# Reading the interface between a minibinder and a sensory rhodopsin transducer

The starting design was a 78-residue minibinder that laid two helices against a bacterial sensory rhodopsin transducer.

Target sequence: MAGKKNWYFADGYLPEKVDNGLMEAHEALMFFNPSGLAVQVELSVFFSDRAPFKGIIIDVPAERVISIRLDNPADLGGALIPPLTQYALQVSASAPIVCQFGRVDTTQQALAYYVGVGYCED

Starting binder: QSEAERILDVSKEYARDLLTSDVSISKLKKDERNFVNFLRQQIEEIGDSDPELKEEYEDFIKEFRAAAKKALERREAQ

All structures and effects on binding described here were computed, not measured.

On binder helix 1, E3 formed a salt bridge with target R50, V10 rested against L80, and Y14 covered P73, A74, G77 and G78. On helix 2, K30 paired with target D59, while N34, N37 and Q41 hydrogen-bonded to the target backbone at I57 or K54. Binder F35 and F38 lay over the loop around target G78, and F38, Q41 and Q42 gathered around target F53.

Below, substitutions always refer to the binder, and their contact partners belong to the target.

## 1. K30→R

Binder K30 formed a salt bridge with target D59. With K30→R introduced, predicted affinity rose above that of the start, and the substitution was carried forward. Arginine kept the bridge and also leaned against I57. Its longer side chain and flat guanidinium group probably let it cover nonpolar surface while still reaching the acid.

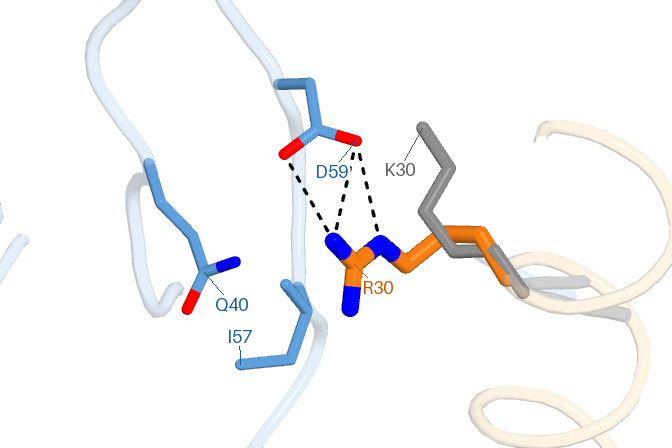
K30→R beside target Q40, I57 and D59, with the old side chain gray, the new one orange and target residues blue. Here and below, any dashes link polar atoms that lie close in one sampled model; a bond that most other predictions lack is treated as absent in the text.

## 2. F35→M/F38→Y

F35 lay against target G78 and shared a backbone hydrogen bond with G77, while F38 touched F53, G78 and A79. In the prediction, F35→M/F38→Y came out far behind the best design so far and was dropped. The binder could not be placed reliably, so there were no new contacts to interpret, and neither substitution could be blamed individually.

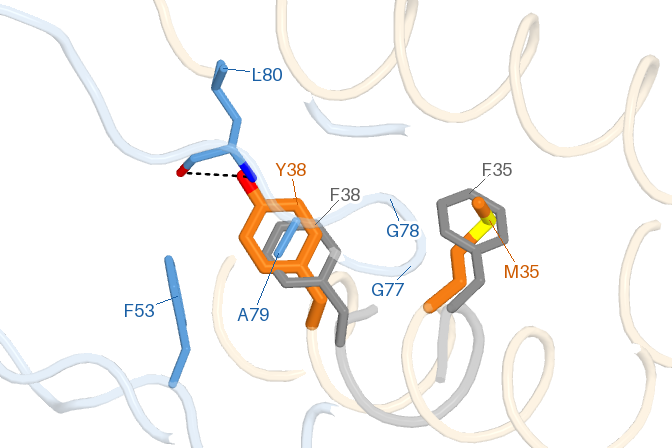
F35→M/F38→Y with target F53 and G77 through L80.

## 3. F35→L

This design changed only F35, the ring over target G78. The modelled substitution appeared to impair binding, so phenylalanine stayed. Leucine kept the backbone hydrogen bond to G77, which needs no particular side chain, but lost the contact with G78. Binder V10 picked up P73. Glycine leaves the backbone exposed, and a flat ring probably covered it better than leucine could.

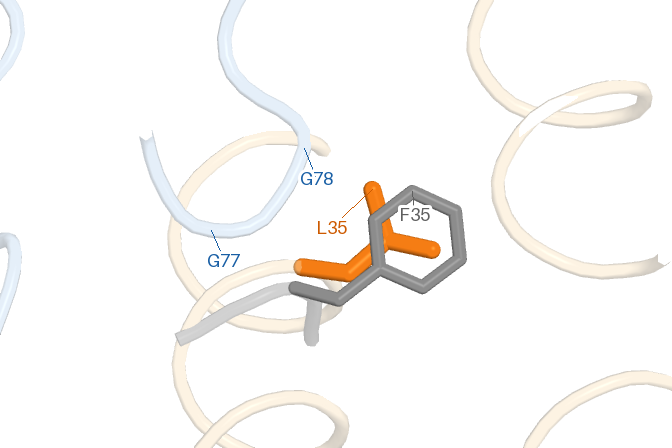
F35→L next to target G77 and G78.

## 4. R6→Y/Y14→F

R6 had no lasting contact with the target, and Y14 lay against A74, G77 and G78. The computed result for R6→Y/Y14→F was much tighter binding, making this the best design so far. Both substitutions were carried forward.

Y6 reached target P83, and F14 added P73 to the contacts at its position. Binder N34 left I56 and I57 to touch F53 and hydrogen-bond to the backbone of L76 and G77, while F35 lost its backbone bond. Aromatic rings sit well against proline, which could explain the gain, but this design alone could not separate the two substitutions.

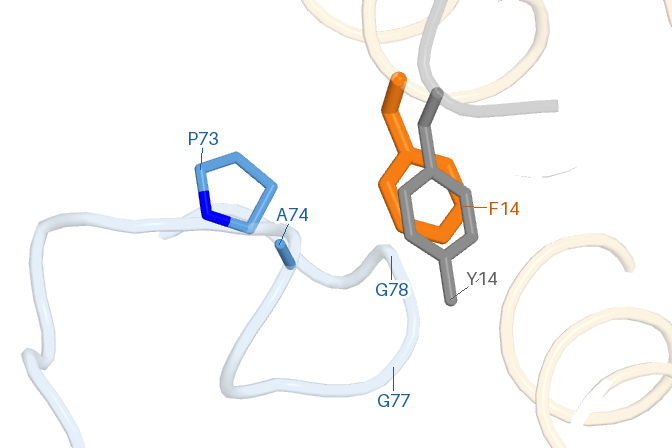
Y14→F with target P73, A74, G77 and G78.

## 5. D31→E

D31 only grazed target G77. When D31→E was applied, the predicted interaction weakened sharply, and the design was discarded. Glutamate merely brushed A74 and G77. Elsewhere, binder Y6 lost P83 and N34 slid back toward I56 and I57. The longer acid may have been hard to accommodate beside the loop, although its light contacts did not explain so large a drop.

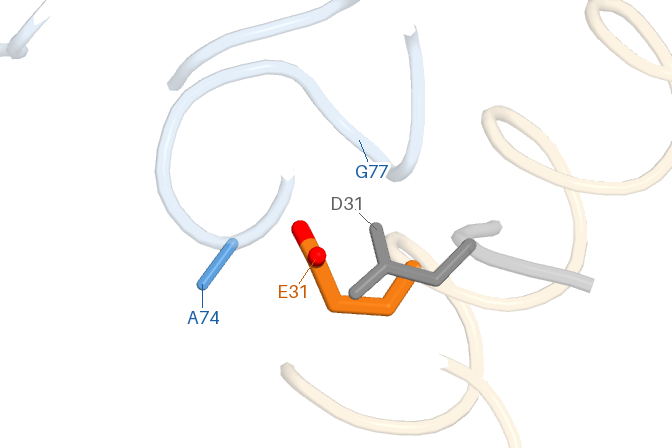
D31→E near target A74 and G77.

## 6. F35→H

In the best design so far, F35 rested on target G78. The F35→H mutant showed diminished predicted binding and was not kept. Histidine touched G77 and G78 and hydrogen-bonded to the G77 backbone, but binder E3, Y6 and V10 lost P82, P83 and L80, respectively. The smaller, more polar ring apparently seated the binder differently, costing more than the hydrogen bond returned.

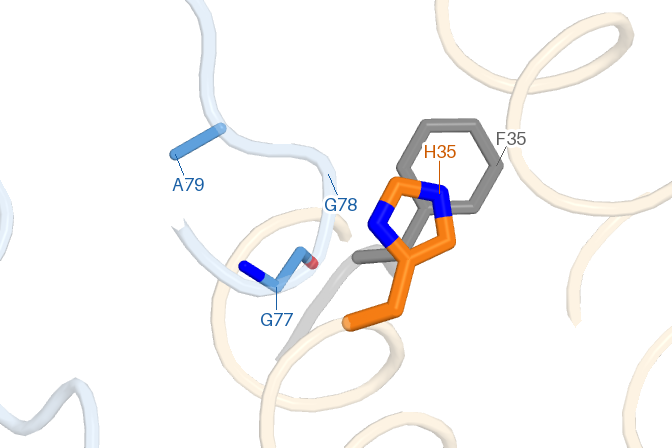
F35→H alongside target G77, G78 and A79.

## 7. F35→L/F38→Y

F35 covered target G78, and F38 sat among F53, A79 and L80. With F35→L/F38→Y introduced, predicted affinity fell steeply, so both phenylalanines stayed.

L35 touched G78 and made a backbone bond with G77. Y38 contacted F53, G78 and A79 and hydrogen-bonded to the L80 backbone. Binder R33 gained G55 and I57, but helix 1 again lost L80, P82 and P83. Making room for the hydroxyl may have shifted the binder, though leucine had already been unfavorable alone and tyrosine was never isolated.

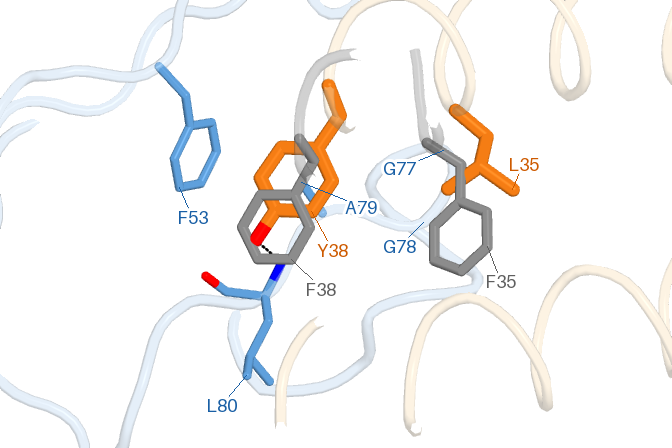
F35→L/F38→Y with target F53 and G77 through L80.

## 8. R30→Q/N34→K

R30 engaged target I57 and D59, while N34 touched F53 and bonded to the backbone of L76 and G77. The R30→Q/N34→K prediction finished well behind the best design so far and was set aside. Q30 kept I57 but, being neutral, could not form the salt bridge. K34 rested against G55 without asparagine's hydrogen bonds. Either loss could have accounted for the drop.

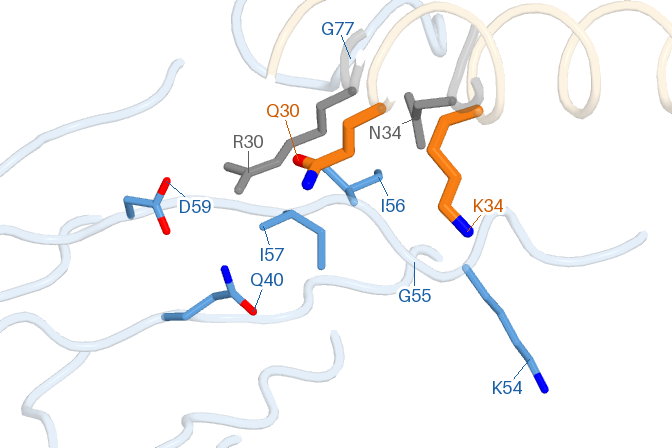
R30→Q/N34→K with target Q40, K54 through I57, D59 and G77.

## 9. F35→I

Here isoleucine replaced the F35 ring that lay on target G78. As modelled, this appeared to impair binding severely, and it was not retained. I35 still touched G78, so the contacts did not explain the result. Together with leucine and histidine, it suggested that the site favored phenylalanine's broad nonpolar face over hydrophobicity or aromaticity alone.

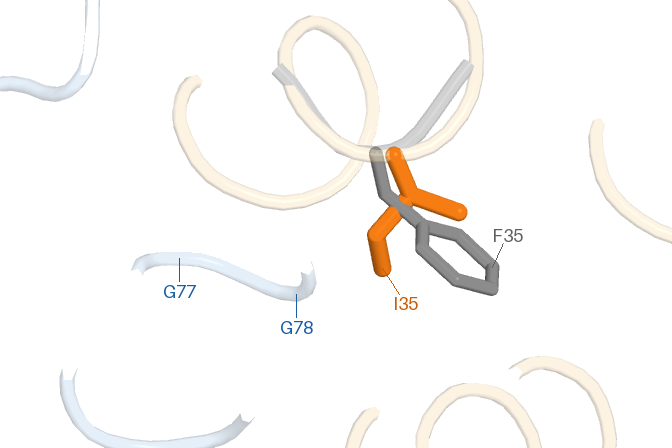
F35→I beside target G77 and G78.

## 10. F14→Y

F14 covered target P73, A74, G77 and G78, and this substitution restored the original tyrosine. Computed binding for F14→Y was essentially unaltered, so F14 remained. Tyrosine kept P73, A74 and G78, no longer rested on G77, and hydrogen-bonded to the G78 backbone. Since either ring served, the large gain in design 4 most likely came from R6→Y.

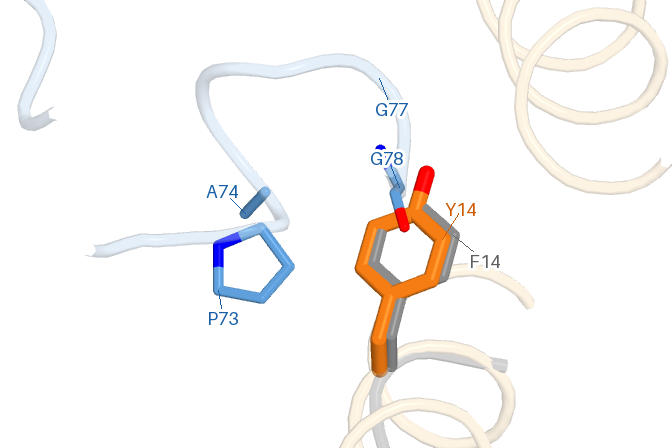
F14→Y with target P73, A74, G77 and G78.

## 11. F38→M

F38 contacted target F53, A79 and L80. When F38→M was applied, the modelled interaction became much weaker, and phenylalanine was kept. Methionine reached F53, G78 and A79 but missed L80. Helix 1 lost L80, P82 and P83, and binder N34 returned to I56 and I57. A flexible chain probably could not brace this nonpolar patch as the rigid phenyl ring had.

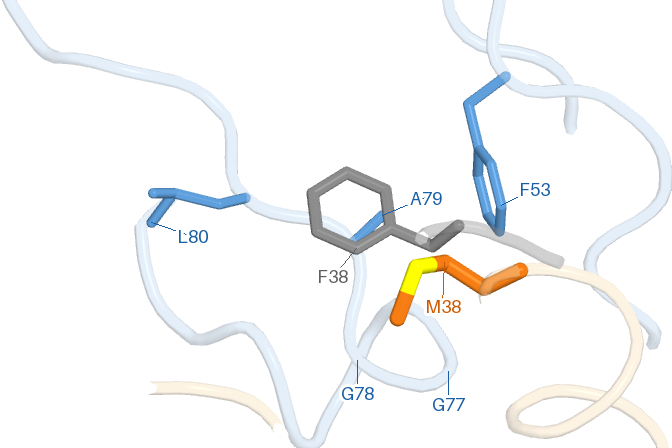
F38→M among target F53 and G77 through L80.

## 12. D31→T

This design revisited D31, which only skimmed target G77. Predicted binding was preserved in the D31→T mutant, and the best design so far stayed unchanged. Threonine settled against G77, while binder F14 lost its contact with that residue. Read alongside D31→E, this suggested that a short side chain mattered more here than a negative charge.

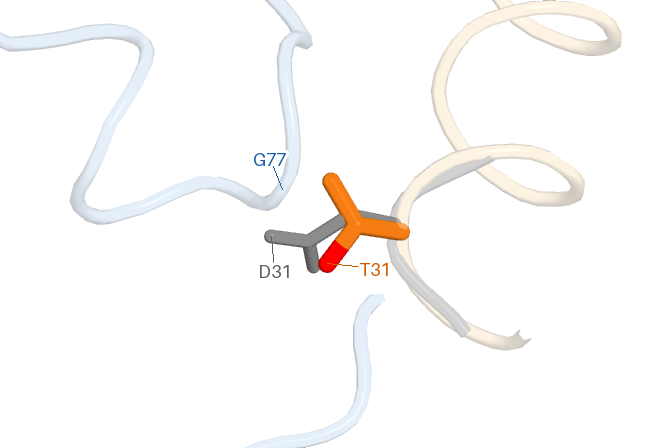
D31→T next to target G77.

## 13. N34→D/E45→W

N34 touched target F53 and bonded to the L76 and G77 backbone, and E45 bonded to the A51 backbone. With N34→D/E45→W introduced, computed affinity dropped heavily, and neither was kept.

D34 only brushed G55, I56, I57 and G77. W45 lay against R50 without the bond to A51, and binder Y6 lost P83. Aspartate cannot donate hydrogen bonds to backbone carbonyls as asparagine can, which was a plausible cause, but the bulky tryptophan may also have contributed.

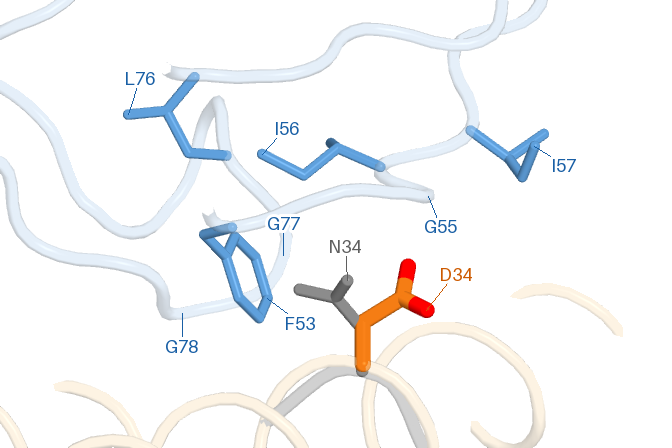
N34→D with target F53, G55 through I57 and L76 through G78.

## 14. E3→Y

E3 formed a salt bridge with target R50 and touched P82. E3→Y was predicted to land far behind the best design so far, so glutamate stayed. Tyrosine contacted both residues but offered no charge to pair with R50. Binder Y6 lost P83, and N34 moved back toward I56 and I57. The salt bridge probably helped hold this end of helix 1 in position.

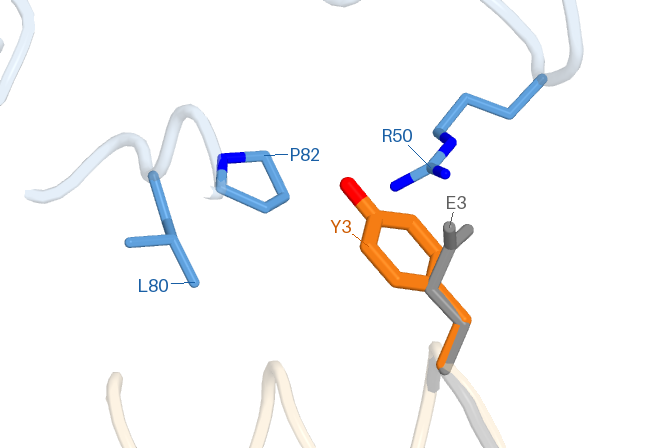
E3→Y with target R50, L80 and P82, the old binder laid onto the new pose.

## 15. F35→T/Q41→V

F35 lay on target G78, and Q41 hydrogen-bonded to the backbone of A51 and P52. The modelled pair, F35→T/Q41→V, appeared to impair binding and was dropped. T35 bonded to the G77 backbone but left G78, while V41 touched F53 in place of glutamine's hydrogen bonds. Binder D31 and E45 gained G77 and R50, respectively. Losing the ring or the amide could each have hurt, and their shares remained unclear.

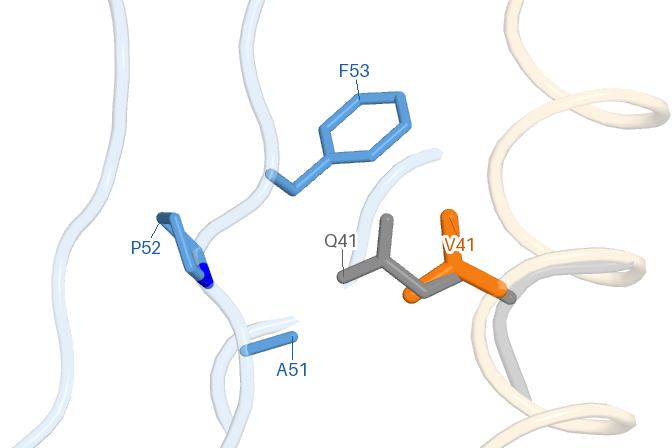
Q41→V near target A51, P52 and F53.

## 16. E3→F/E45→R

E3 paired with target R50 and touched P82, while E45 bonded to the A51 backbone. The computed result for E3→F/E45→R was far weaker binding, and both glutamates were retained. F3 touched R50 without a salt bridge, and R45 lay against A51 and bonded to the P52 backbone. Binder Y6 again lost P83. The resemblance to E3→Y pointed toward the missing bridge, although an added positive charge near R50 might also have mattered.

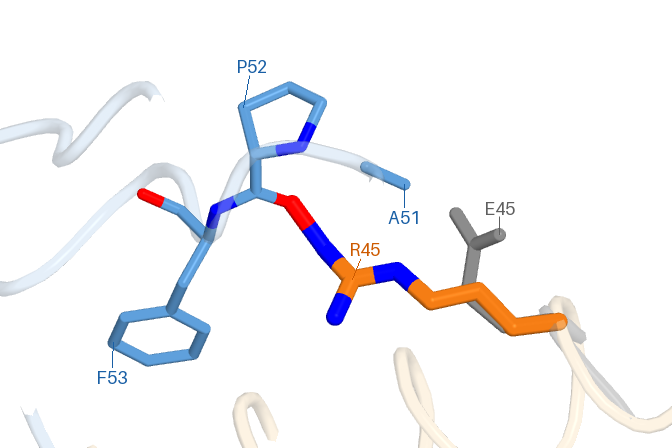
E45→R with target A51, P52 and F53, the old binder laid onto the new pose.

## 17. T20→S

T20, on helix 1, made no persistent contact with the target. When T20→S was applied, the predicted interaction was about the same, and threonine was left in place. Serine did not engage the target either, so removing a methyl group away from the interface presumably had little to disturb.

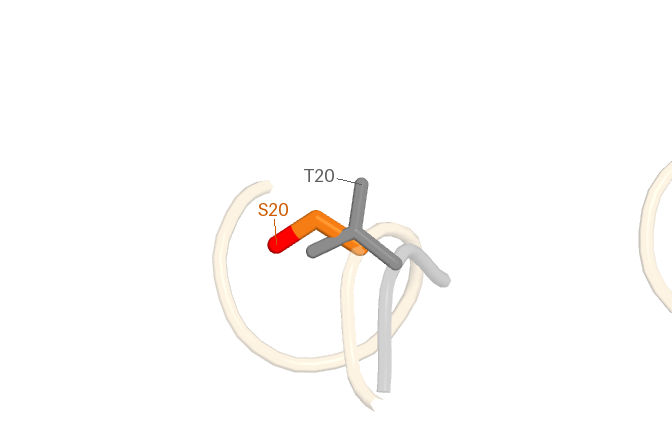
T20→S, with no target residue close enough to be drawn.

## 18. N34→Y/Q41→N

N34 touched target F53 and bonded to the L76 and G77 backbone, while Q41 bonded to that of A51 and P52. The N34→Y/Q41→N mutant had diminished predicted binding and was not adopted. Y34 spread over K54, G55, I56 and G77 and bonded to the K54 backbone. N41 lost hold of the target, and binder E45 lost its bond to A51. Asparagine was probably too short at position 41, though the effect of Y34 could not be separated.

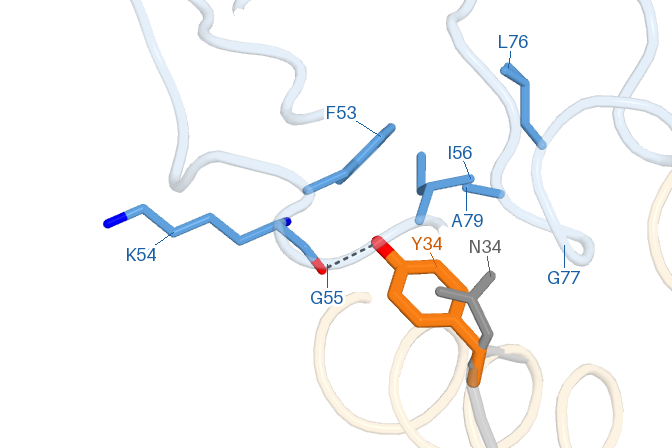
N34→Y with target F53 through I56, L76, G77 and A79.

## What this target wants from a binder

The best design overall was design 4, carrying R6→Y/Y14→F/K30→R. It was predicted to bind far better than the start, with a confidently modelled interface.

Final binder: QSEAEYILDVSKEFARDLLTSDVSISKLKRDERNFVNFLRQQIEEIGDSDPELKEEYEDFIKEFRAAAKKALERREAQ

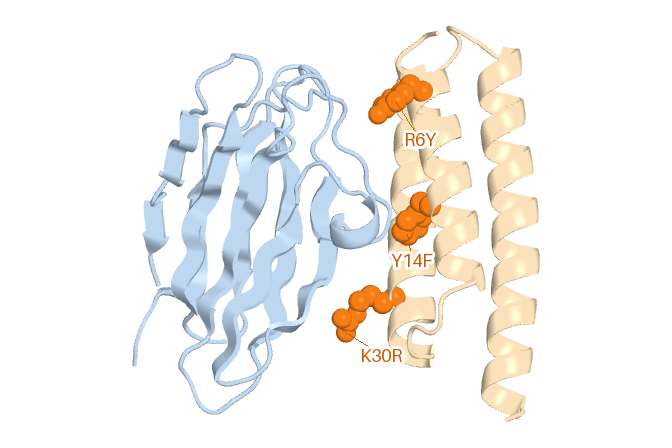
The final complex, with the target pale blue, the binder pale orange and the side chains that differ from the start as orange spheres.

The predictions favored a nonpolar, largely aromatic face over the target's glycine- and proline-rich surface. On helix 1, that meant tyrosine at 6 against P83, V10 against L80, and phenylalanine or tyrosine at 14 over P73, A74 and G78. On helix 2, it meant phenylalanine at 35 over G78 and at 38 among F53, A79 and L80.

Around that face, they favored complementary charges: glutamate at 3 for target R50, and arginine at 30 for D59 and I57. Binder N34, Q41 and E45 supplied hydrogen bonds to the target backbone, though they were only changed in pairs of substitutions, so their individual importance was less certain. Position 31 accepted a short aspartate or threonine, and position 20 tolerated serine.

The predictions argued against replacing either helix 2 phenylalanine, lengthening residue 31 to glutamate, or trading the acid at 3 for a ring. A new hydrogen bond was not enough on its own, and many designs with weaker predicted binding had lost the contact between binder Y6 and target P83, even when the substitution lay on the other helix.